The nanobody covered a surface of endoribonuclease YbeY, from the Parcubacteria group, where β-strands exposed a hydrophobic patch bordered by acidic side chains, helices and loops. All structures and effects on binding described here were computed, and however plausible, none was measured.

Target sequence: MPPFTLSTTIKNYPKQIPYETIKNDILGKRYSLSFTLVGKNRAQKINQTTRKKDYAPNVLSFPLDINCGEIVLCPEVARPEAKDFSLTKDGYIAFLFIHGLLHLKGYDHGDTMEKLERRYVSKYSLV

Starting nanobody: QVQLQESGGGLVQPGGSLRLSCAASGRLFNVIAMSWFRQAPGKEREFVATASVVTGRTFYADSVQGRFTVSRDNAKNTVYLQMNSLKPEDTAVYYCAILKLVGEYRSEHYWGQGTQVTVSS

Modelled complex:
């Protein structure tokens, strides 16, 4: 089983972001991550079936076991939100990926997680 | 409120095959994965394989990679474990589990009763 899988039905996503490198940095090389990029309709359906919510989320994280998990990210939802965070569209998508990884590592929102997010954003020069 | 029933365990020779089944019933809201764990005598319960309900992707422990295959029948809320090339060290009680999302970012396991697999000459 590969430790990192990127799957997509969409073409327009930032391909230059080093997703596997960032995943290995945060979760380790032996953690198995499935990273899936989806459109709005699929994101909404996943949110409905897993959380009973009727909107399309920007990112979802699913911890499946101690060493495996999933991130589902919807760039179509994410891109318009980027300006609210003073990031580029690609930078915000990378930030959401990091956010999902930190949740899979076991962090909750708060000061510690926010500090880690800023550190990884800076480390990878995400703007 | 969740009930899990494993079946398909038994005695098999080294190199043989078995197929385990686990049917889930009851409150199946927010299920994100169906999984197999095992516990050998005197050892801690260990992860074997999982199948994501969300994406259909499968994940395996290193010790079973390439020999075991997990699959699901969505219509029946059933997960299977096909075990090939069985070894004596695969001898254990095999437990089915479902994983429910709790809150936004955490999950909890719900366990079956277990089925014995014995690999011996």
């Amino acid at each position: 089983m590969p430790p990192f899988t990127l799957s997509t039905t969409i073409k327009n996503y930032p391909k230059q972001i080093p997703y596997e490198t960032i995943k290995n940095d945060i979760l380790g090389k032996r953690y198995s991550l499935s990273f899936t990029l989806v459109g709005k309709n699929r994101a909404q359906k996943i949110n409905q079936t897993t959380r009973k919510k009727d909107y399309a989320p920007n990112v979802l994280s699913f911890p499946l076991d101690i060493n495996c998990g999933e991130i589902v990210l919807c760039p179509e939802v994410a891109r318009p939100e980027a300006k609210d965070f003073s990031l580029t569209k690609d930078g915000y998508i990378a930030f959401l990926f990091i956010h999902g990884l930190l949740h899979l590592k076991g962090y909750d929102h708060g000061d510690t997680m926010e500090k880690l997010e800023r550190r990884y954003v800076s480390k990878y020069s995400l703007v | 409120q969740v009930q899990l029933q494993e079946s398909g365990g038994g005695l098999v020779q080294p190199g043989g095959s078995l197929r385990l089944s686990c049917a889930a019933s009851g409150r199946l809201f927010n299920v994100i994965a169906m999984s197999w764990f095992r516990q050998a005598p005197g050892k801690e319960r260990e992860f074997v394989a999982t199948a994501s309900v969300v994406t259909g992707r499968t994940f395996y422990a290193d010790s079973v990679q390439g020999r075991f295959t997990v699959s699901r029948d969505n219509a029946k809320n059933t997960v299977y474990l096909q075990m090939n090339s069985l070894k004596p060290e695969d001898t254990a009680v095999y437990y089915c589990a479902i994983l429910k999302l709790v809150g936004e970012y955490r999950s909890e396991h719900y366990w079956g009763q277990g089925t014995q697999v014995t690999v011996s000459s």

Residues were numbered sequentially along each chain, not by an antibody scheme. Each mutant was made from the running best and compared with it.

F59L, in CDR2, gave a poorer predicted binder. Phe59 had lain against the target's Met1, Ser32, Ser34, Leu64 and Cys68, whereas leucine reached only Met1 and Cys68. In the binder's framework, Phe47 also lost target Asp65, and Gln65 lost its hydrogen bond to the Met1 backbone. The broad ring probably helped seat this side of the nanobody, and it was retained.

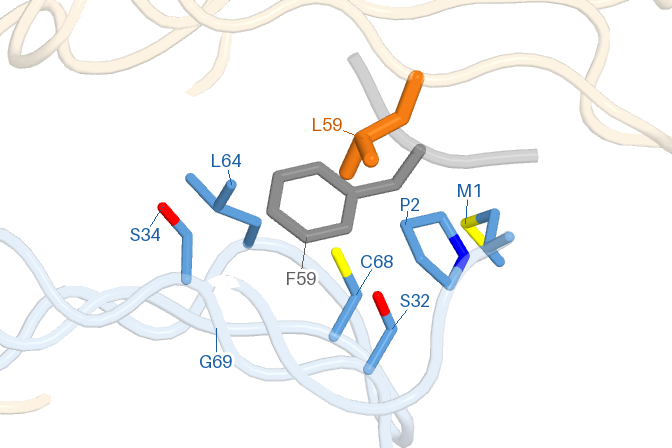
F59L, with the old side chain in gray, the new one in orange, and target residues including Met1, Ser32, Ser34, Leu64 and Cys68 in blue. Each close-up shows one of several predicted models, with close polar atoms joined by dashes; a bond that most other predictions lack is treated as absent in the text.

R57K, also in CDR2, left the design about as likely to bind, by the model. Lysine preserved arginine's hydrogen bonds to target Ser7 and Ser34 but not its contact with Thr5, while binder Asn30 gained a contact with target Thr50. Either long, basic side chain seemed to suit these hydroxyl groups. Arg57 stayed.

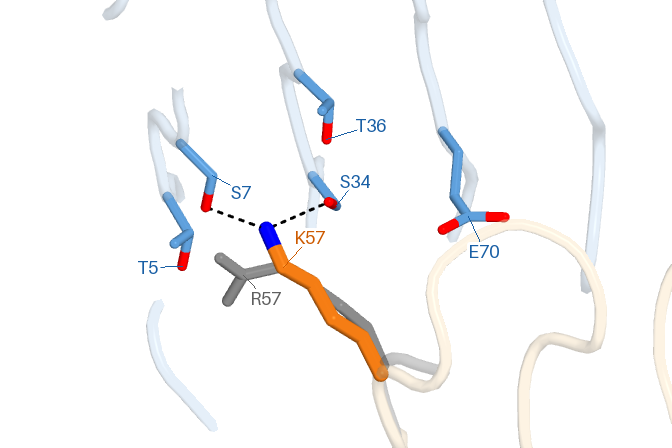
R57K beside target Thr5, Ser7 and Ser34.

H109Y, in CDR3, produced a better predicted binder. Histidine had made no consistent contact, but tyrosine hydrogen-bonded to target Asp65 and the backbone of Leu64, its longer side chain apparently bridging a gap. This mutant became the running best.

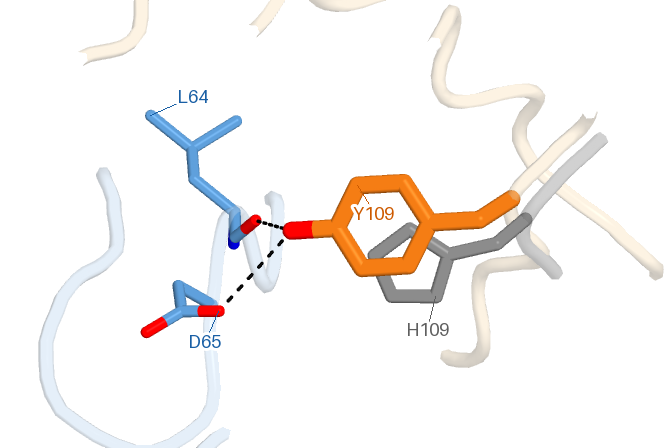
H109Y with target Leu64 and Asp65.

With V53N, in CDR2, the nanobody was less likely to bind, by the model. Neither residue held a contact with the target, so the interface did not explain the result. The β-branched, nonpolar valine may have supported the loop's shape, and it was kept.

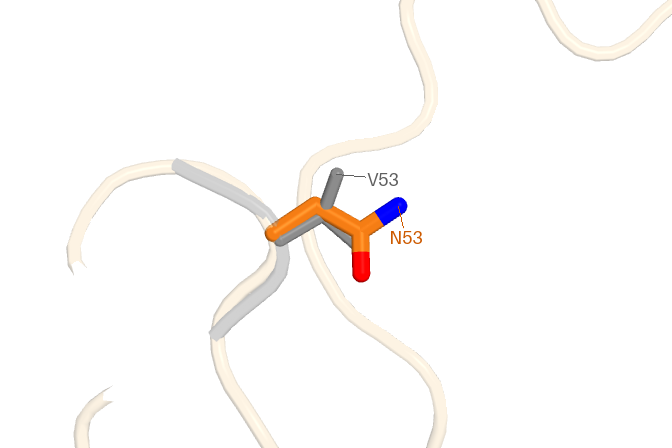
V53N, with no target residue near enough to be drawn.

A33G, in CDR1, made binding more likely, by the model, and was carried forward. Alanine and glycine both only grazed target Leu64, leaving no clear explanation in the contacts. Removing the methyl group might have eased crowding or let the backbone settle differently.

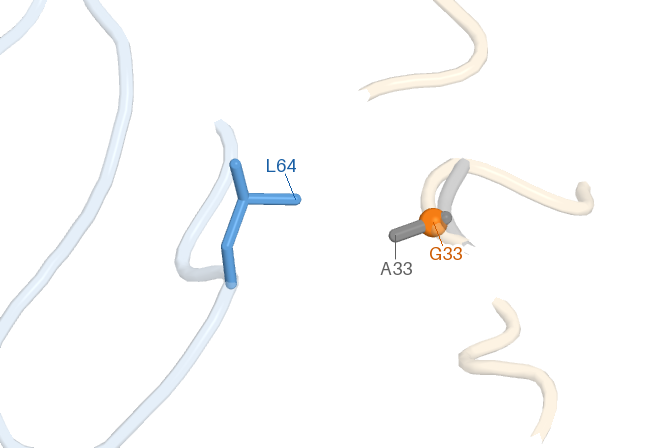
A33G next to target Leu64.

The CDR3 substitution L99V yielded a better predicted binder. Valine, like leucine, rested on target Leu64. Around it, binder Ile32 and Ser107 gained packing against target Pro63, and the binder's own Thr50 met Leu64, although binder Glu104 lost its salt bridge to target Lys53. The shorter side chain plausibly let its neighbors draw closer to the strand. Val99 joined Tyr109 and Gly33 in the running best.

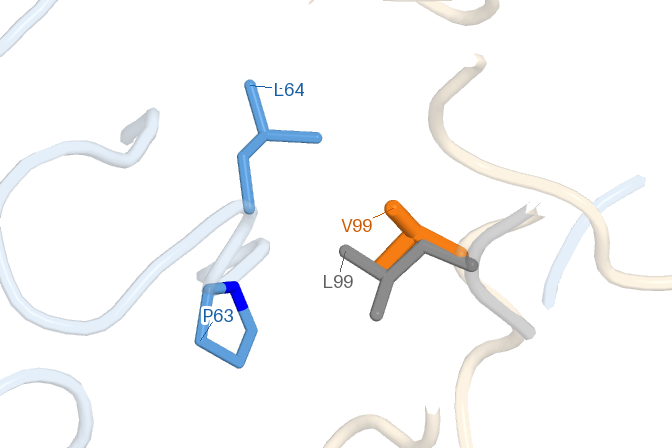
L99V with target Pro63 and Leu64.

S107R, in CDR3, was neither a better nor a poorer predicted binder. Serine had touched target Pro63 and hydrogen-bonded to its backbone. Arginine lay along Pro63 and Asp65 without that bond, and binder Tyr109 lost its bond to the target's Leu64 backbone. The added packing may have offset these losses, and the mutant was set aside.

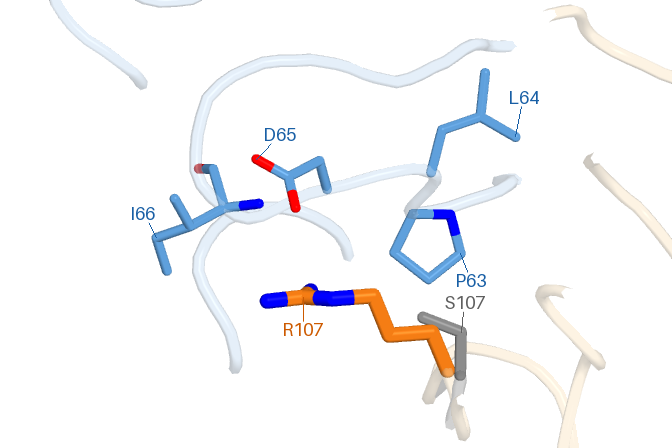
S107R alongside target Pro63, Leu64, Asp65 and Ile66.

G33E, in CDR1, made the design far less likely to bind, by the model. Glycine had sat at the edge of target Leu64, but the mutant could not be placed on the target with confidence, so its contacts were unknown. A larger, charged side chain probably fitted badly beside that leucine and may have been repelled by target Glu70. Gly33 remained.

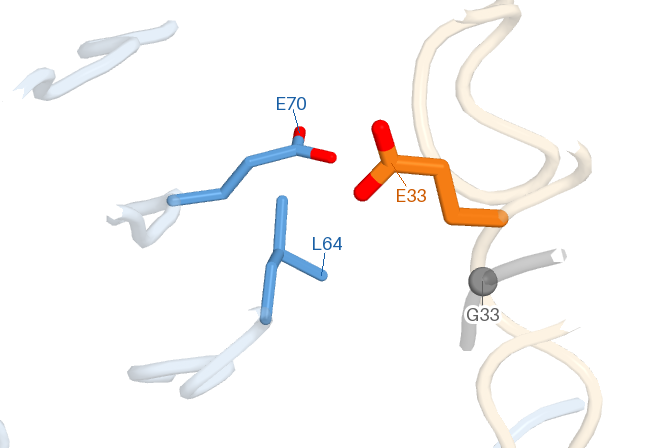
G33E with target Leu64 and Glu70.

R57M, in CDR2, gave a comparable predicted binder. In the running best, arginine's only contact was a hydrogen bond to target Ser7; methionine instead leaned on Thr5 and Ser34. Together with the lysine mutant, this suggested that a long, flexible side chain served here with or without a charge. The substitution was not adopted.

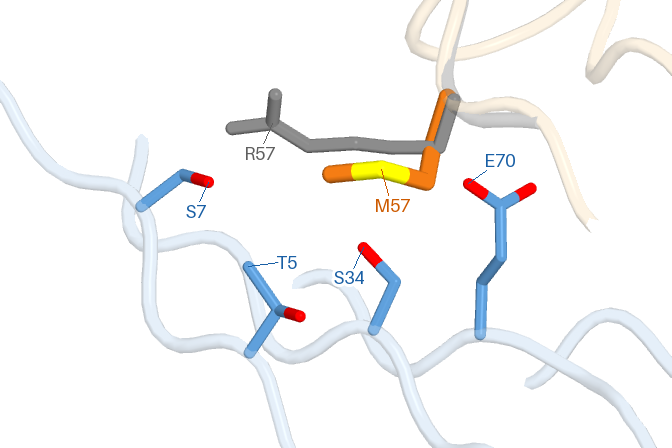
R57M near target Thr5, Ser7 and Ser34.

After Y105W, in CDR3, binding was about equally likely, by the model. Tryptophan kept tyrosine's contact with target His103, extended to the target's Asp108 and His109, and hydrogen-bonded to Asp108. The contacts did not reveal why this wider reach brought no advantage. Tyr105 was retained.

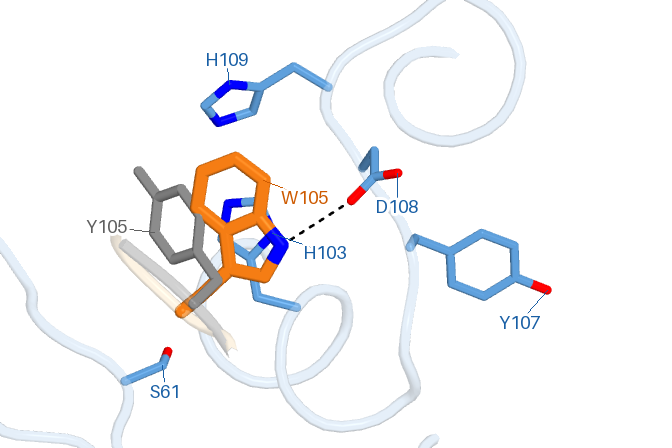
Y105W among target His103, Asp108 and His109.

The CDR1 mutant F29Y was much the same as a predicted binder and was not taken further. Both rings lay against target Lys52, and the added hydroxyl found no partner, suggesting that the shared ring supplied the contact. Elsewhere, binder Ser107 lost its packing against target Pro63.

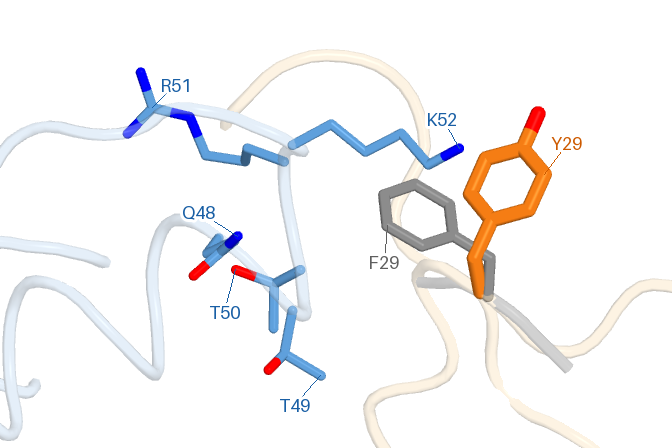
F29Y beside the target stretch from Gln48 to Lys52.

R106Q, in CDR3, made binding no more or less likely, by the model. Arginine's salt bridge to target Asp108 disappeared, and glutamine merely brushed Pro63 and Asp108. Surface ion pairs often gain little over contact with water, which may have applied here. The running best kept Arg106.

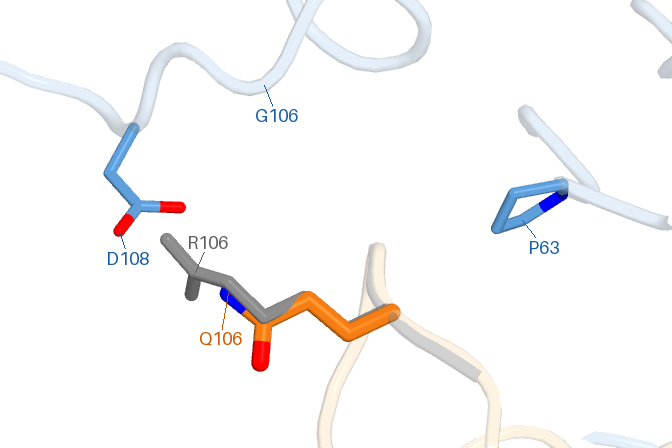
R106Q with target Pro63, Gly106 and Asp108.

S107N, in CDR3, resulted in a similar predicted binder. Asparagine reproduced both serine's packing against target Pro63 and its hydrogen bond to that residue's backbone. One small polar side chain apparently stood in for another, and Ser107 stayed.

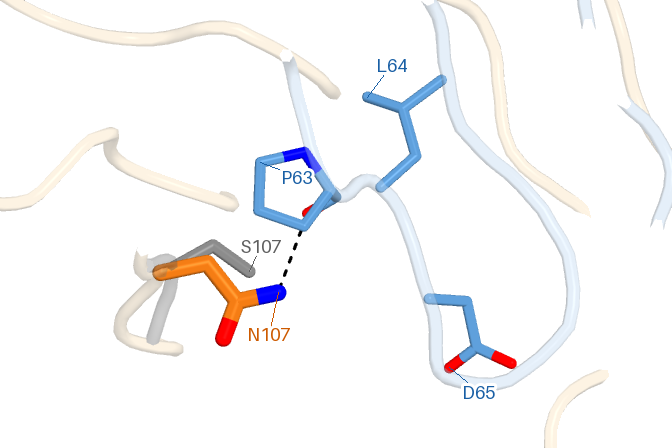
S107N near target Pro63, Leu64 and Asp65.

With V54I, in CDR2, the design was about as likely to bind as before, by the model. Isoleucine met the same hydrophobic pair as valine, target Ile46 and Phe62. Binder Phe29 gained contacts with target Thr50 and Arg51, while binder Ile32 lost that threonine, so packing seemed to shift without improving. Val54 was kept.

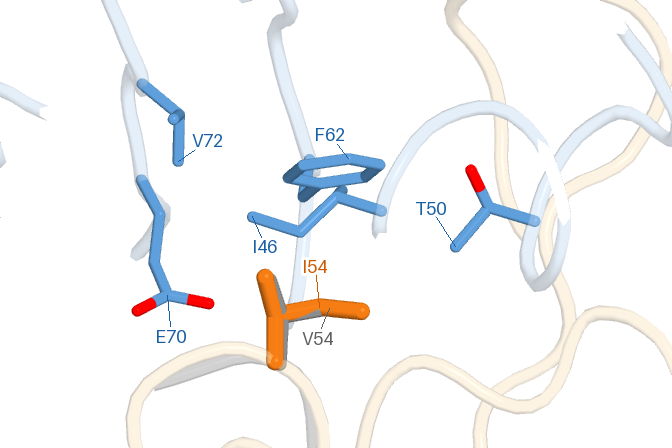
V54I with target Ile46, Thr50 and Phe62.

Y109F, in CDR3, gave a roughly equivalent predicted binder. Phenylalanine lost tyrosine's hydrogen bonds to target Asp65 and the Leu64 backbone, and only skimmed those residues. The earlier gain over histidine therefore probably owed more to a larger, less polar ring than to those bonds, although the contacts did not show how. Tyr109 remained.

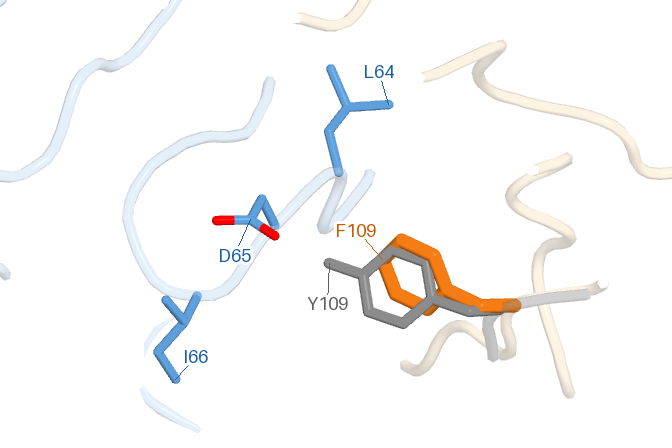
Y109F beside target Leu64, Asp65 and Ile66.

The best design overall carried A33G, L99V and H109Y. It was a far better predicted binder than the starting nanobody, and its interface was modelled with confidence.

Final nanobody: QVQLQESGGGLVQPGGSLRLSCAASGRLFNVIGMSWFRQAPGKEREFVATASVVTGRTFYADSVQGRFTVSRDNAKNTVYLQMNSLKPEDTAVYYCAIVKLVGEYRSEYYWGQGTQVTVSS

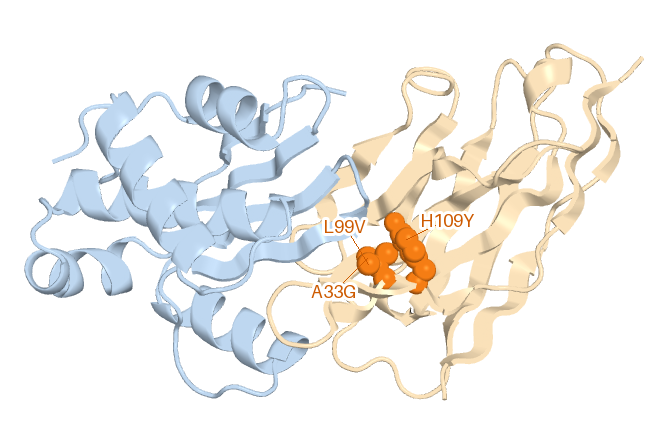
The whole final complex, with the target in pale blue, the binder in pale orange, and the side chains changed by A33G, L99V and H109Y as orange spheres.

The predictions favored a close, nonpolar fit over the target's Phe62, Pro63 and Leu64, supplied largely by binder Ile32, Val54, Phe59, Val99 and Leu101. Around that leucine, the preferred size depended on the binder position: phenylalanine over leucine at 59, valine over leucine at 99, glycine over alanine at 33, and tyrosine or phenylalanine at 109. Polar contacts bordered the patch, including binder Ser52 and Thr55 with target Glu70 and binder Glu104 with target Arg51, though those positions were never varied.

Other binder positions were more tolerant in the model, accepting long, flexible side chains at 57, aromatic rings at 29 and 105, valine or isoleucine at 54, and polar residues at 106 and 107. Adding or removing a hydrogen bond or salt bridge there was a poor guide to the outcome. The changes to avoid, by the predictions, were trading the ring at 59 for leucine, replacing Val53 with asparagine and, above all, putting glutamate at 33 beside the target's hydrophobic patch.